Nanobody variants against a Bacillales phosphoribulokinase/uridine kinase domain-containing protein

A site that mixes charged side chains, exposed backbone and aromatic rings poses a chemical problem: a binder must cover the nonpolar surface while compensating each polar group that it takes away from water. The site considered here, on a phosphoribulokinase/uridine kinase domain-containing protein from Bacillales, is of this kind. All structures and outcomes below are computed from models of the interface, not measured.

Target sequence: MKPIIVGIAGGSGSGKSTYCDIIAKELKDYQVDVVSTDDFYKKDLPKMISPVSNVEYDDFNHPDALDYNKLMEYLNNLLSAENPPEVVILEGIFTLYFEELRKMLDVKIFVDLDSDERMYRRISRNMKNWGVGFEEVATYYLDAAKHREIEFVLRTKNFADIVIHGNHLEGISKNIISCWISSMIRK

Starting nanobody: ELQLVESGGGLVQAGGSLTVSCAASGFTVVAHDMGWSRQAPGKERELVAYIAKYGFLRYEDTVKGRFTISRDNAKNTLYLQMNSLKPEDTAMYYCARDESEDWTEVYWGQGTQVTVSG

The two are predicted to dock like this:
């Protein structure tokens, strides 16, 4: 049986990782592998110049930051293994960006949340976890990350089969999606 | 599998220097917010130093100017250089990484003991 491949994308702070966990919990009776694109960033990142401040940053939100070949090799090895998982959940901001990757996905999910709410979540997390000030997190977002998210991440919502509200992750969508996946496995 | 392995701890005289390191596997250190925390006997764990994936640095007030966090992306390793060590710096030092951008949990290593004798 070929694995069912679920793609989950969304902007940073949207709730995509949380939704990934929710779906995985619904499928606890199956062999589920979760793959985060966050684990496949290049060691030597591309650079960008802020269009606002002219400050140079590592360009984490450009698709060139992802080691795409390493990700694709990992996925192909996982899917062709002698005893593959029943479900693969691929999660990340770029999950719906690459056409070849999109074609592998059996269902494409985008977790949507407005940028001001996502920035609020990012600020709250960084202050709580690391004591980082509001200004530092907000400045980085406005100066660098926002421009790339608009260009390369948020537009990929148009490729989604299902759009999930980032404030309503525990809704009926989890049951609909998990039931569909279960039916595909049993088929 | 995600692993954080600290090393380089030991006994050092007050005023001395020590570098602790954290070898990471299963992810790329440059792509994550990372830091060092410490826990002295009978005390709660406290953040010592932080490095954002985009390069911003933060230090706890009592270590500013004495400690330096850095990373070597080629070796996938996080460092804490500790200078002008004081007996108060005696603690178990833990490497930390955020779990995900949606959650407030962090992954911790096993820790490495730093003991500063006066």
């Amino acid at each position: 049986m070929k694995p069912i491949i679920v793609g989950i994308a969304g902007g940073s702070g949207s709730g995509k990782s949380t939704y990934c966990d929710i779906i995985a919990k619904e499928l606890k009776d199956y062999q589920v592998d979760v793959v985060s694109t966050d684990d496949f960033y290049k060691k030597d990142l591309p650079k960008m110049i802020s269009p606002v401040s002219n400050v140079e940053y590592d360009d984490f939100n450009h698709p060139d930051a992802l080691d795409y070949n390493k990700l694709m090799e990992y996925l192909n090895n996982l899917l062709s293994a002698e005893n593959p998982p029943e479900v693969v959940i691929l999660e990340g901001i770029f999950t719906l960006y690459f056409e070849e990757l999109r074609k592998m996905l059996d269902v494409k999910i985008f977790v949507d949340l407005d940028s001001d709410e996502r920035m609020y979540r990012r600020i709250s997390r960084n202050m709580k976890n690391w004591g980082v000030g509001f200004e530092e997190v907000a400045t980085y977002y406005l100066d660098a990350a926002k421009h790339r998210e608009i260009e390369f991440v948020l537009r990929t919502k148009n490729f989604a089969d299902i759009v999930i509200h980032g404030n309503h992750l525990e809704g009926i969508s989890k049951n609909i999606i998990s039931c569909w996946i279960s039916s595909m496995i049993r088929k | 599998e995600l692993q954080l392995v600290e090393s380089g701890g030991g006994l050092v005289q007050a005023g001395g220097s020590l570098t602790v390191s954290c070898a990471a596997s299963g992810f790329t250190v440059v792509a994550h917010d990372m830091g060092w925390s410490r826990q002295a006997p009978g005390k709660e764990r406290e953040l010592v130093a932080y490095i954002a994936k985009y390069g911003f640095l933060r230090y706890e007030d009592t270590v500013k100017g004495r400690f330096t966090i850095s990373r070597d992306n080629a070796k996938n390793t996080l460092y804490l250089q500790m200078n002008s060590l004081k007996p108060e710096d005696t603690a178990m030092y833990y490497c930390a990484r955020d779990e995900s951008e949606d959650w407030t949990e962090v992954y911790w290593g096993q820790g490495t003991q730093v003991t500063v004798s006066g």

Numbering runs sequentially along each chain and follows no antibody scheme. Every mutation is in the binder, and each mutant is compared with the parent, the best design up to that point. Mutations carry forward only when a mutant becomes the parent.

Mutating Tyr54 to Phe removes the hydroxyl from a CDR2 ring that rests against target Tyr140. The mutant comes out behind in the prediction. Phe54 keeps that contact, while binder Glu101 moves near the like-charged target Glu91. The contacts at position 54 do not themselves explain the loss.

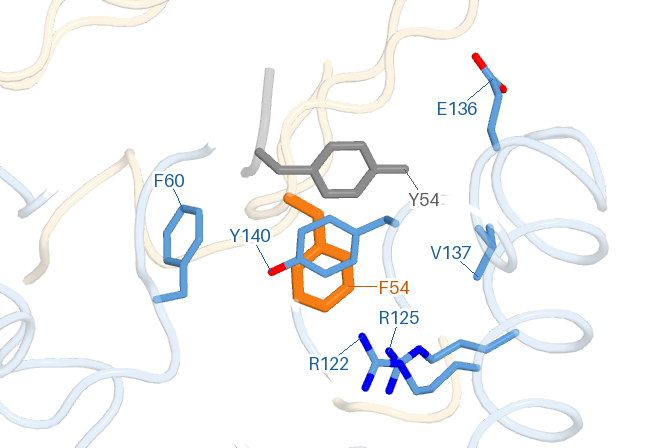
Tyr54 to Phe near target Phe60, Glu136 and Tyr140, with the old side chain gray, the new one orange and target residues blue. In every panel, a dashed line is a polar contact in that particular model; the description keeps to bonds found in a majority of the models.

In CDR3, Val106 to Trp enlarges a side chain that touches target Trp130. The prediction places this mutant behind the parent. Trp106 still meets Trp130, but binder Ala96 loses its contact with that ring and binder Asp102 lets go of target Gly15. The bulky indole may displace the loop.

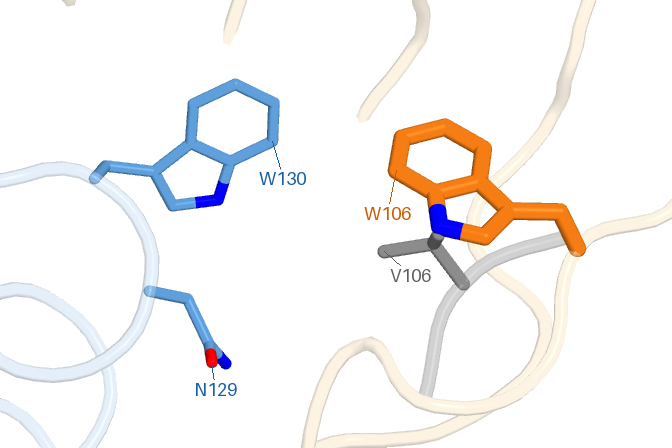
Val106 to Trp beside target Asn129 and Trp130.

Val30 to Ile, in CDR1, is paired with Tyr54 to Ser. The valine lies against target Lys43 and Leu45, and the tyrosine against target Tyr140. This mutant falls far behind, and the model cannot place it reliably. Loss of the aromatic ring is a plausible cause, although the two mutations cannot be separated.

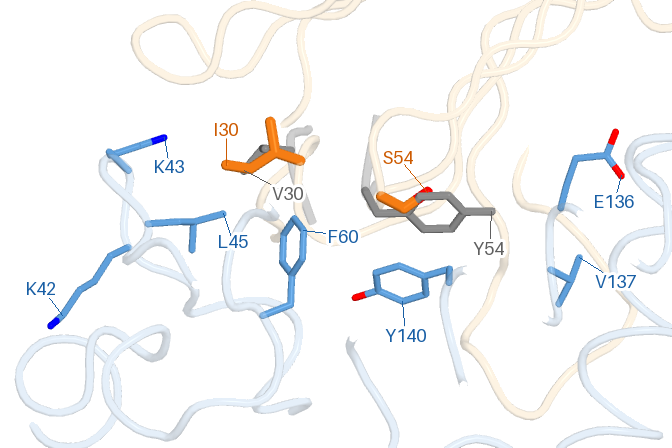
Val30 to Ile and Tyr54 to Ser, with target Lys43, Leu45 and Tyr140.

Met34 to Gln alters a CDR1 residue that only grazes target Trp130, while Tyr54 to Ile replaces the ring on target Tyr140. The pair comes out behind in the prediction. Its binding geometry is uncertain, so contacts cannot show which mutation is responsible.

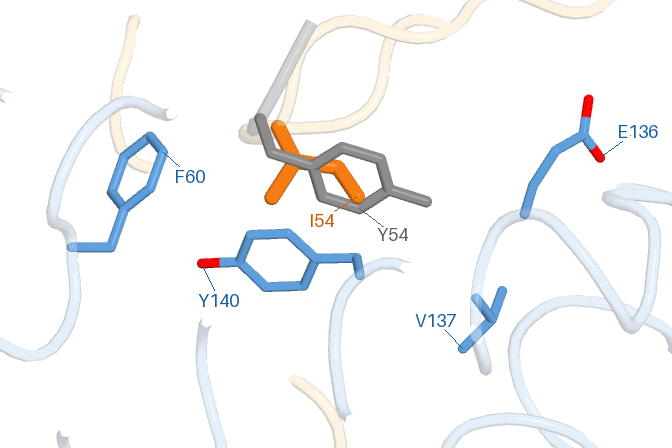
Tyr54 to Ile near target Phe60, Val137 and Tyr140.

Glu99 to Arg reverses the charge of a CDR3 residue with no consistent partner on the target. The mutant comes out ahead in the prediction and becomes the parent. Arg99 forms a salt bridge with target Asp21, so the gain probably comes from offering a long, positive side chain to a carboxylate that glutamate could not pair with.

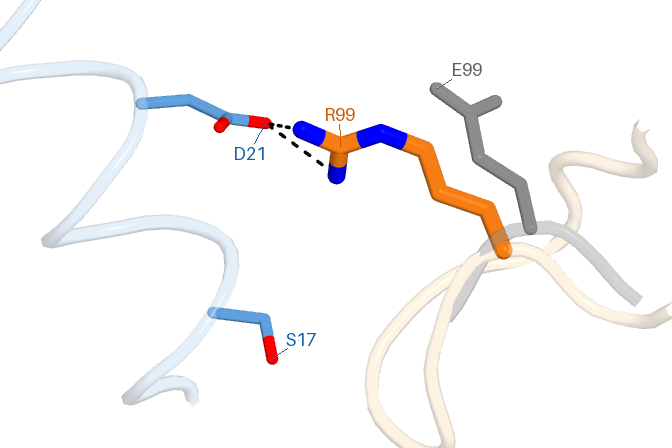
Glu99 to Arg with target Ser17 and Asp21.

Arg97 to Asn and Asp98 to Asn neutralize adjacent CDR3 charges. Arg97 pairs with target Asp39, while Asp98 pairs with target Arg125 and hydrogen-bonds to target Asn129 and Trp130. The prediction puts the mutant far behind. Asn98 still lies against Trp130, but these polar interactions vanish, as does the bridge from binder Arg99 to target Asp21. The charges likely help hold the loop in place, with their separate shares unresolved.

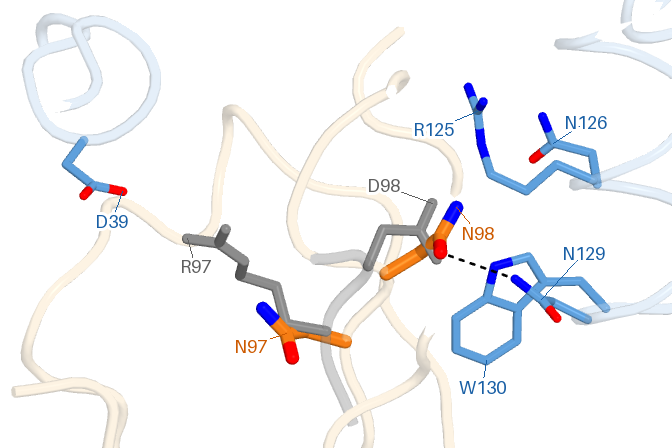
Arg97 to Asn and Asp98 to Asn among target Asp39, Arg125, Asn129 and Trp130.

Gly26 to Ser, at a CDR1 position just brushing target Asp39, accompanies Asp98 to Ile, which removes the carboxylate held by target Arg125, Asn129 and Trp130. This mutant comes out behind. Ile98 finds no stable partner, the nanobody shifts, and binder Asp33 also loses its salt bridge to Arg125. A hydrocarbon seems poorly suited to this polar niche, though Ser26 may contribute.

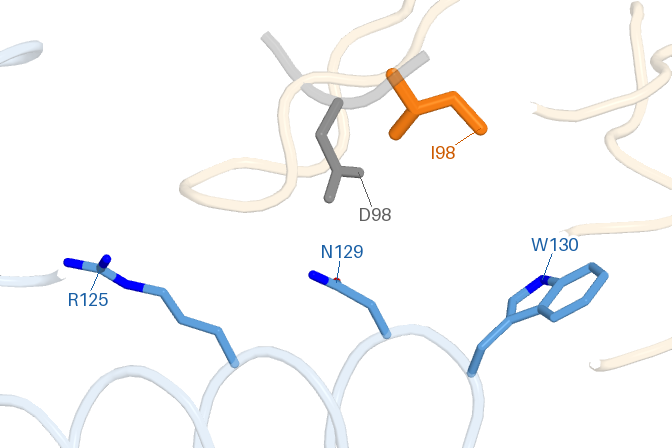
Asp98 to Ile with target Arg125, Asn129 and Trp130.

Arg58 to Lys is combined with Val106 to Leu. Arg58, in CDR2, touches target Gly131 and Val132 and hydrogen-bonds to the glycine backbone, while Val106 in this parent contacts target Asn129. The combination comes out ahead in the prediction, and both mutations carry forward. Lys58 keeps the packing without the hydrogen bond, and Leu106 spans target Asn129 and Trp130. Leucine may offer more reach than valine without the bulk of tryptophan, but this mutant does not isolate its effect.

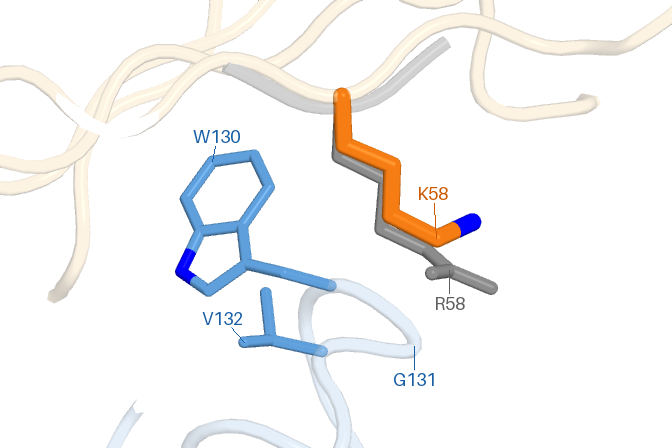
Arg58 to Lys beside target Trp130, Gly131 and Val132.

Glu101 to Thr shortens a CDR3 residue that bonds with target Ser12, Gly13, Lys16 and Arg125 but sits near the like-charged target Asp38. The prediction is essentially unchanged, and the parent stays. Thr101 retains the backbone-mediated hydrogen bonds with Gly13 and Arg125. Relief from repulsion may offset the lost Lys16 salt bridge.

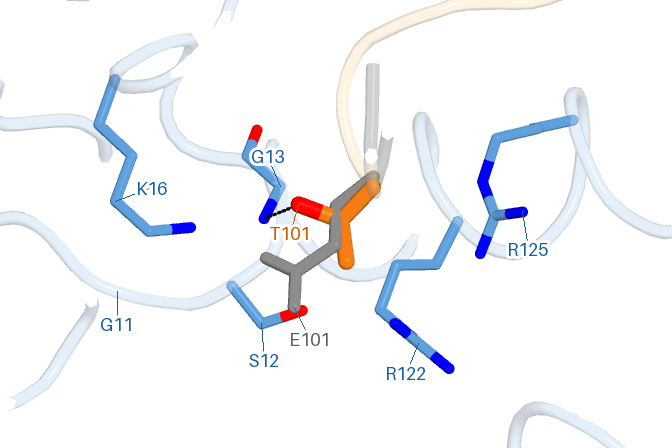
Glu101 to Thr near target Ser12, Gly13, Lys16 and Arg125.

Tyr50 to Thr and Trp103 to Thr replace two large aromatics. Tyr50, in CDR2, contacts target Trp130 and Val132, and Trp103, in CDR3, lies along target Arg121, Ser124 and Arg125. The mutant comes out far ahead in the prediction and becomes the parent. Thr50 touches Trp130 and hydrogen-bonds to its backbone, whereas Thr103 makes only glancing contacts. Binder Asp98 gains hydrogen bonds to target Asn129 and Trp130. Smaller side chains may let the loops settle better, although neither mutation can be credited alone.

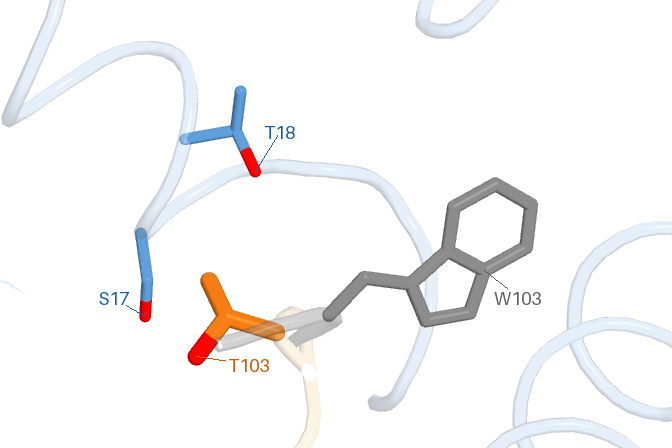
Trp103 to Thr near target Ser17 and Thr18, with the old binder superimposed on the new pose.

Lys53 to Phe puts a ring at a CDR2 position that contacts target Phe60. The mutant is about level with the parent and is not kept. Phe53 reaches target Tyr140 as well as Phe60, but binder Val30 loses target Leu45, perhaps cancelling the benefit.

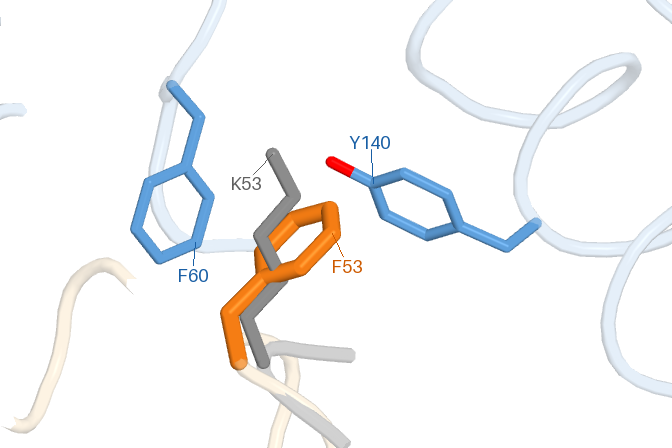
Lys53 to Phe with target Phe60 and Tyr140.

Tyr54 to Arg and Leu106 to Thr change the residues resting on target Tyr140 and on target Asn129 and Trp130, respectively. Together they land far behind in the prediction. Arg54 still touches Tyr140 and Thr106 keeps only Trp130, while binder Asp98 loses its hydrogen bonds to Asn129 and Trp130. Either mutation could be loosening the packing that supports those bonds.

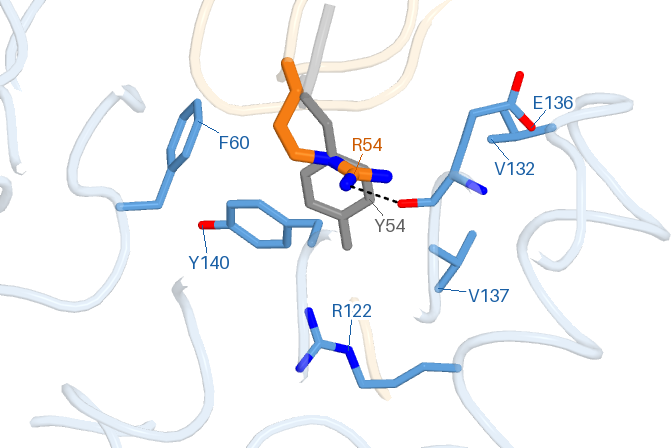
Tyr54 to Arg near target Phe60, Arg122, Glu136 and Tyr140.

Phe56 to Tyr adds a hydroxyl to a CDR2 ring lying against target Glu136. The prediction scarcely moves, and Phe56 is retained. Tyr56 also touches target Val132 but gains no hydrogen bond, suggesting that the shared ring does the work.

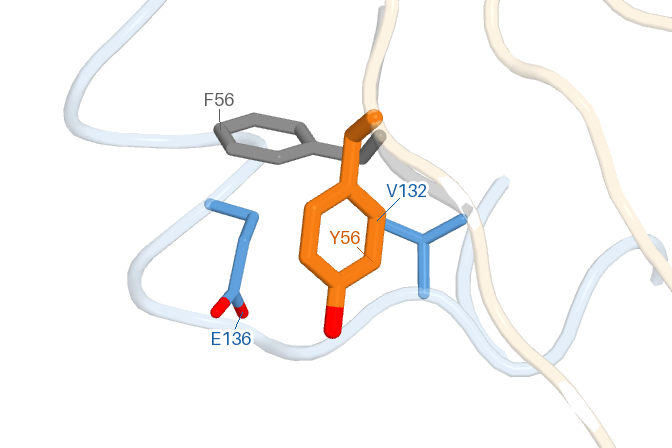
Phe56 to Tyr beside target Val132 and Glu136.

Met34 to Thr is tested with Glu101 to Asp. The methionine skims target Trp130, and the glutamate now contacts target Ser12 and Arg125. The mutant comes out roughly even, leaving the parent in place. Thr34 remains peripheral, while Asp101 gains a salt bridge to target Lys16 and approaches target Asp38. Attraction and repulsion may again balance.

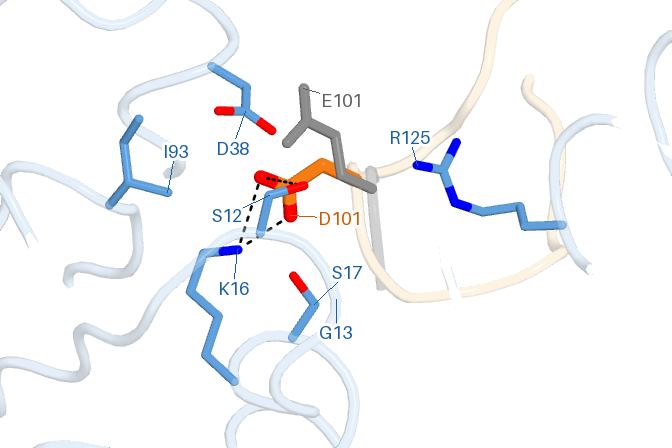
Glu101 to Asp among target Ser12, Lys16, Asp38 and Arg125.

Thr50 to Val replaces a residue hydrogen-bonded to the backbone of target Trp130, and Tyr54 to Asp replaces the ring on target Tyr140. In the prediction, the mutant falls behind. Both new residues keep their packing partners, but the hydrogen bond from position 50 disappears. That loss, or a carboxylate in place of the ring near target Glu136, could account for the result.

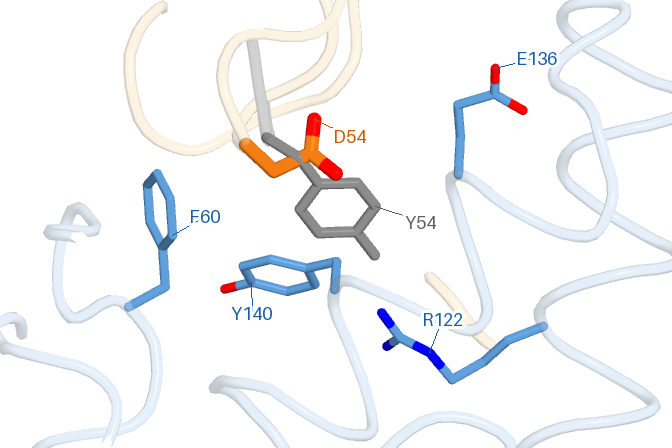
Tyr54 to Asp near target Arg122, Glu136 and Tyr140.

Lys58 to Arg restores the starting residue at a position touching target Gly131. Mutant and parent are about level, so lysine stays. Arginine regains its hydrogen bond to the Gly131 backbone without evident benefit. This points to Leu106 as the source of the earlier paired gain, though the background has since changed.

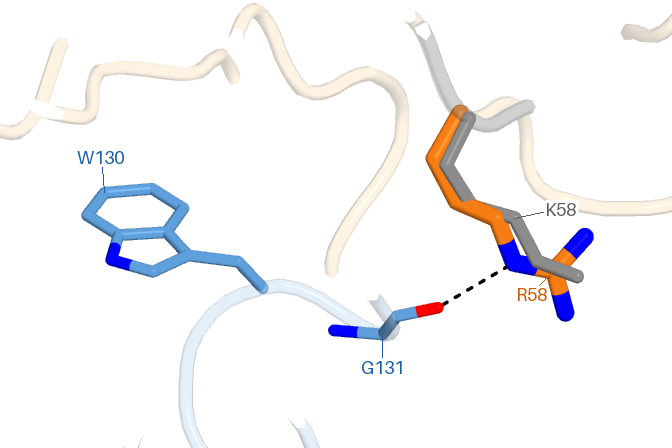
Lys58 to Arg with target Trp130 and Gly131.

His32 to Phe changes a CDR1 ring that rests on target Asp38 and hydrogen-bonds to its backbone. The mutant comes out about even and is not carried forward. Phe32 keeps only the packing. New hydrogen bonds from binder Ala74 to target Lys43 and from binder Asp102 to target Gly15 may compensate.

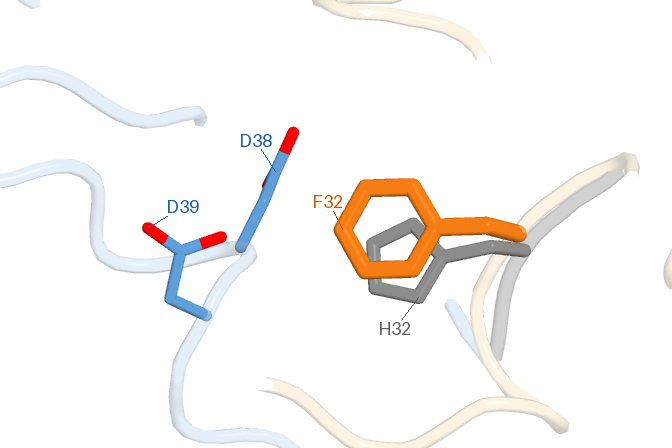
His32 to Phe beside target Asp38 and Asp39.

The best design of the series carries Tyr50 to Thr, Arg58 to Lys, Glu99 to Arg, Trp103 to Thr and Val106 to Leu. It comes out far ahead of the starting nanobody in the prediction, with a confidently modelled interface.

Final nanobody: ELQLVESGGGLVQAGGSLTVSCAASGFTVVAHDMGWSRQAPGKERELVATIAKYGFLKYEDTVKGRFTISRDNAKNTLYLQMNSLKPEDTAMYYCARDRSEDTTELYWGQGTQVTVSG

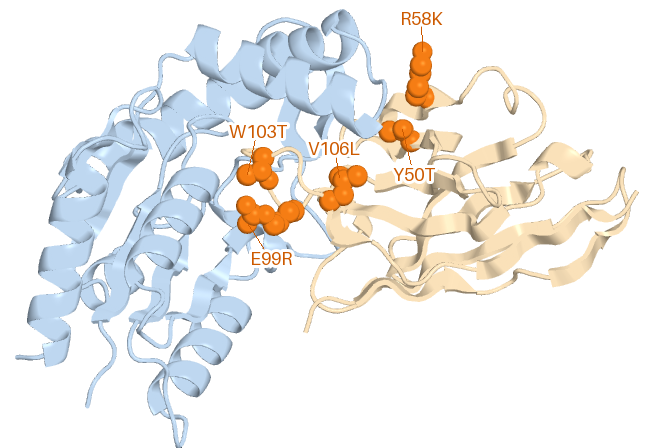
The final complex, with the target pale blue, the binder pale orange and side chains that differ from the start as orange spheres.

Against this target, the predictions favor complementary charges: binder Arg97 facing target Asp39, binder Arg99 facing target Asp21, and binder Asp33 and Asp98 facing target Arg125. Binder Asp102 nests against the target backbone from Gly13 to Ser17, although neither it nor Asp33 is varied here. Around target Trp130, they favor moderately sized binder side chains, with a hydrogen-bonding threonine at 50 and leucine at 106, together with a small residue at 103. Binder Tyr54 is best kept against target Tyr140, since every mutant that replaces it falls behind, even with phenylalanine alone.

Binder positions 32, 53, 56, 58 and 101 tolerate the alternatives tested. The changes to avoid, according to the predictions, are tryptophan at 106, the bulky pairing of Tyr50 with Trp103, replacement of Tyr54, and removal of the charges at 97 and 98.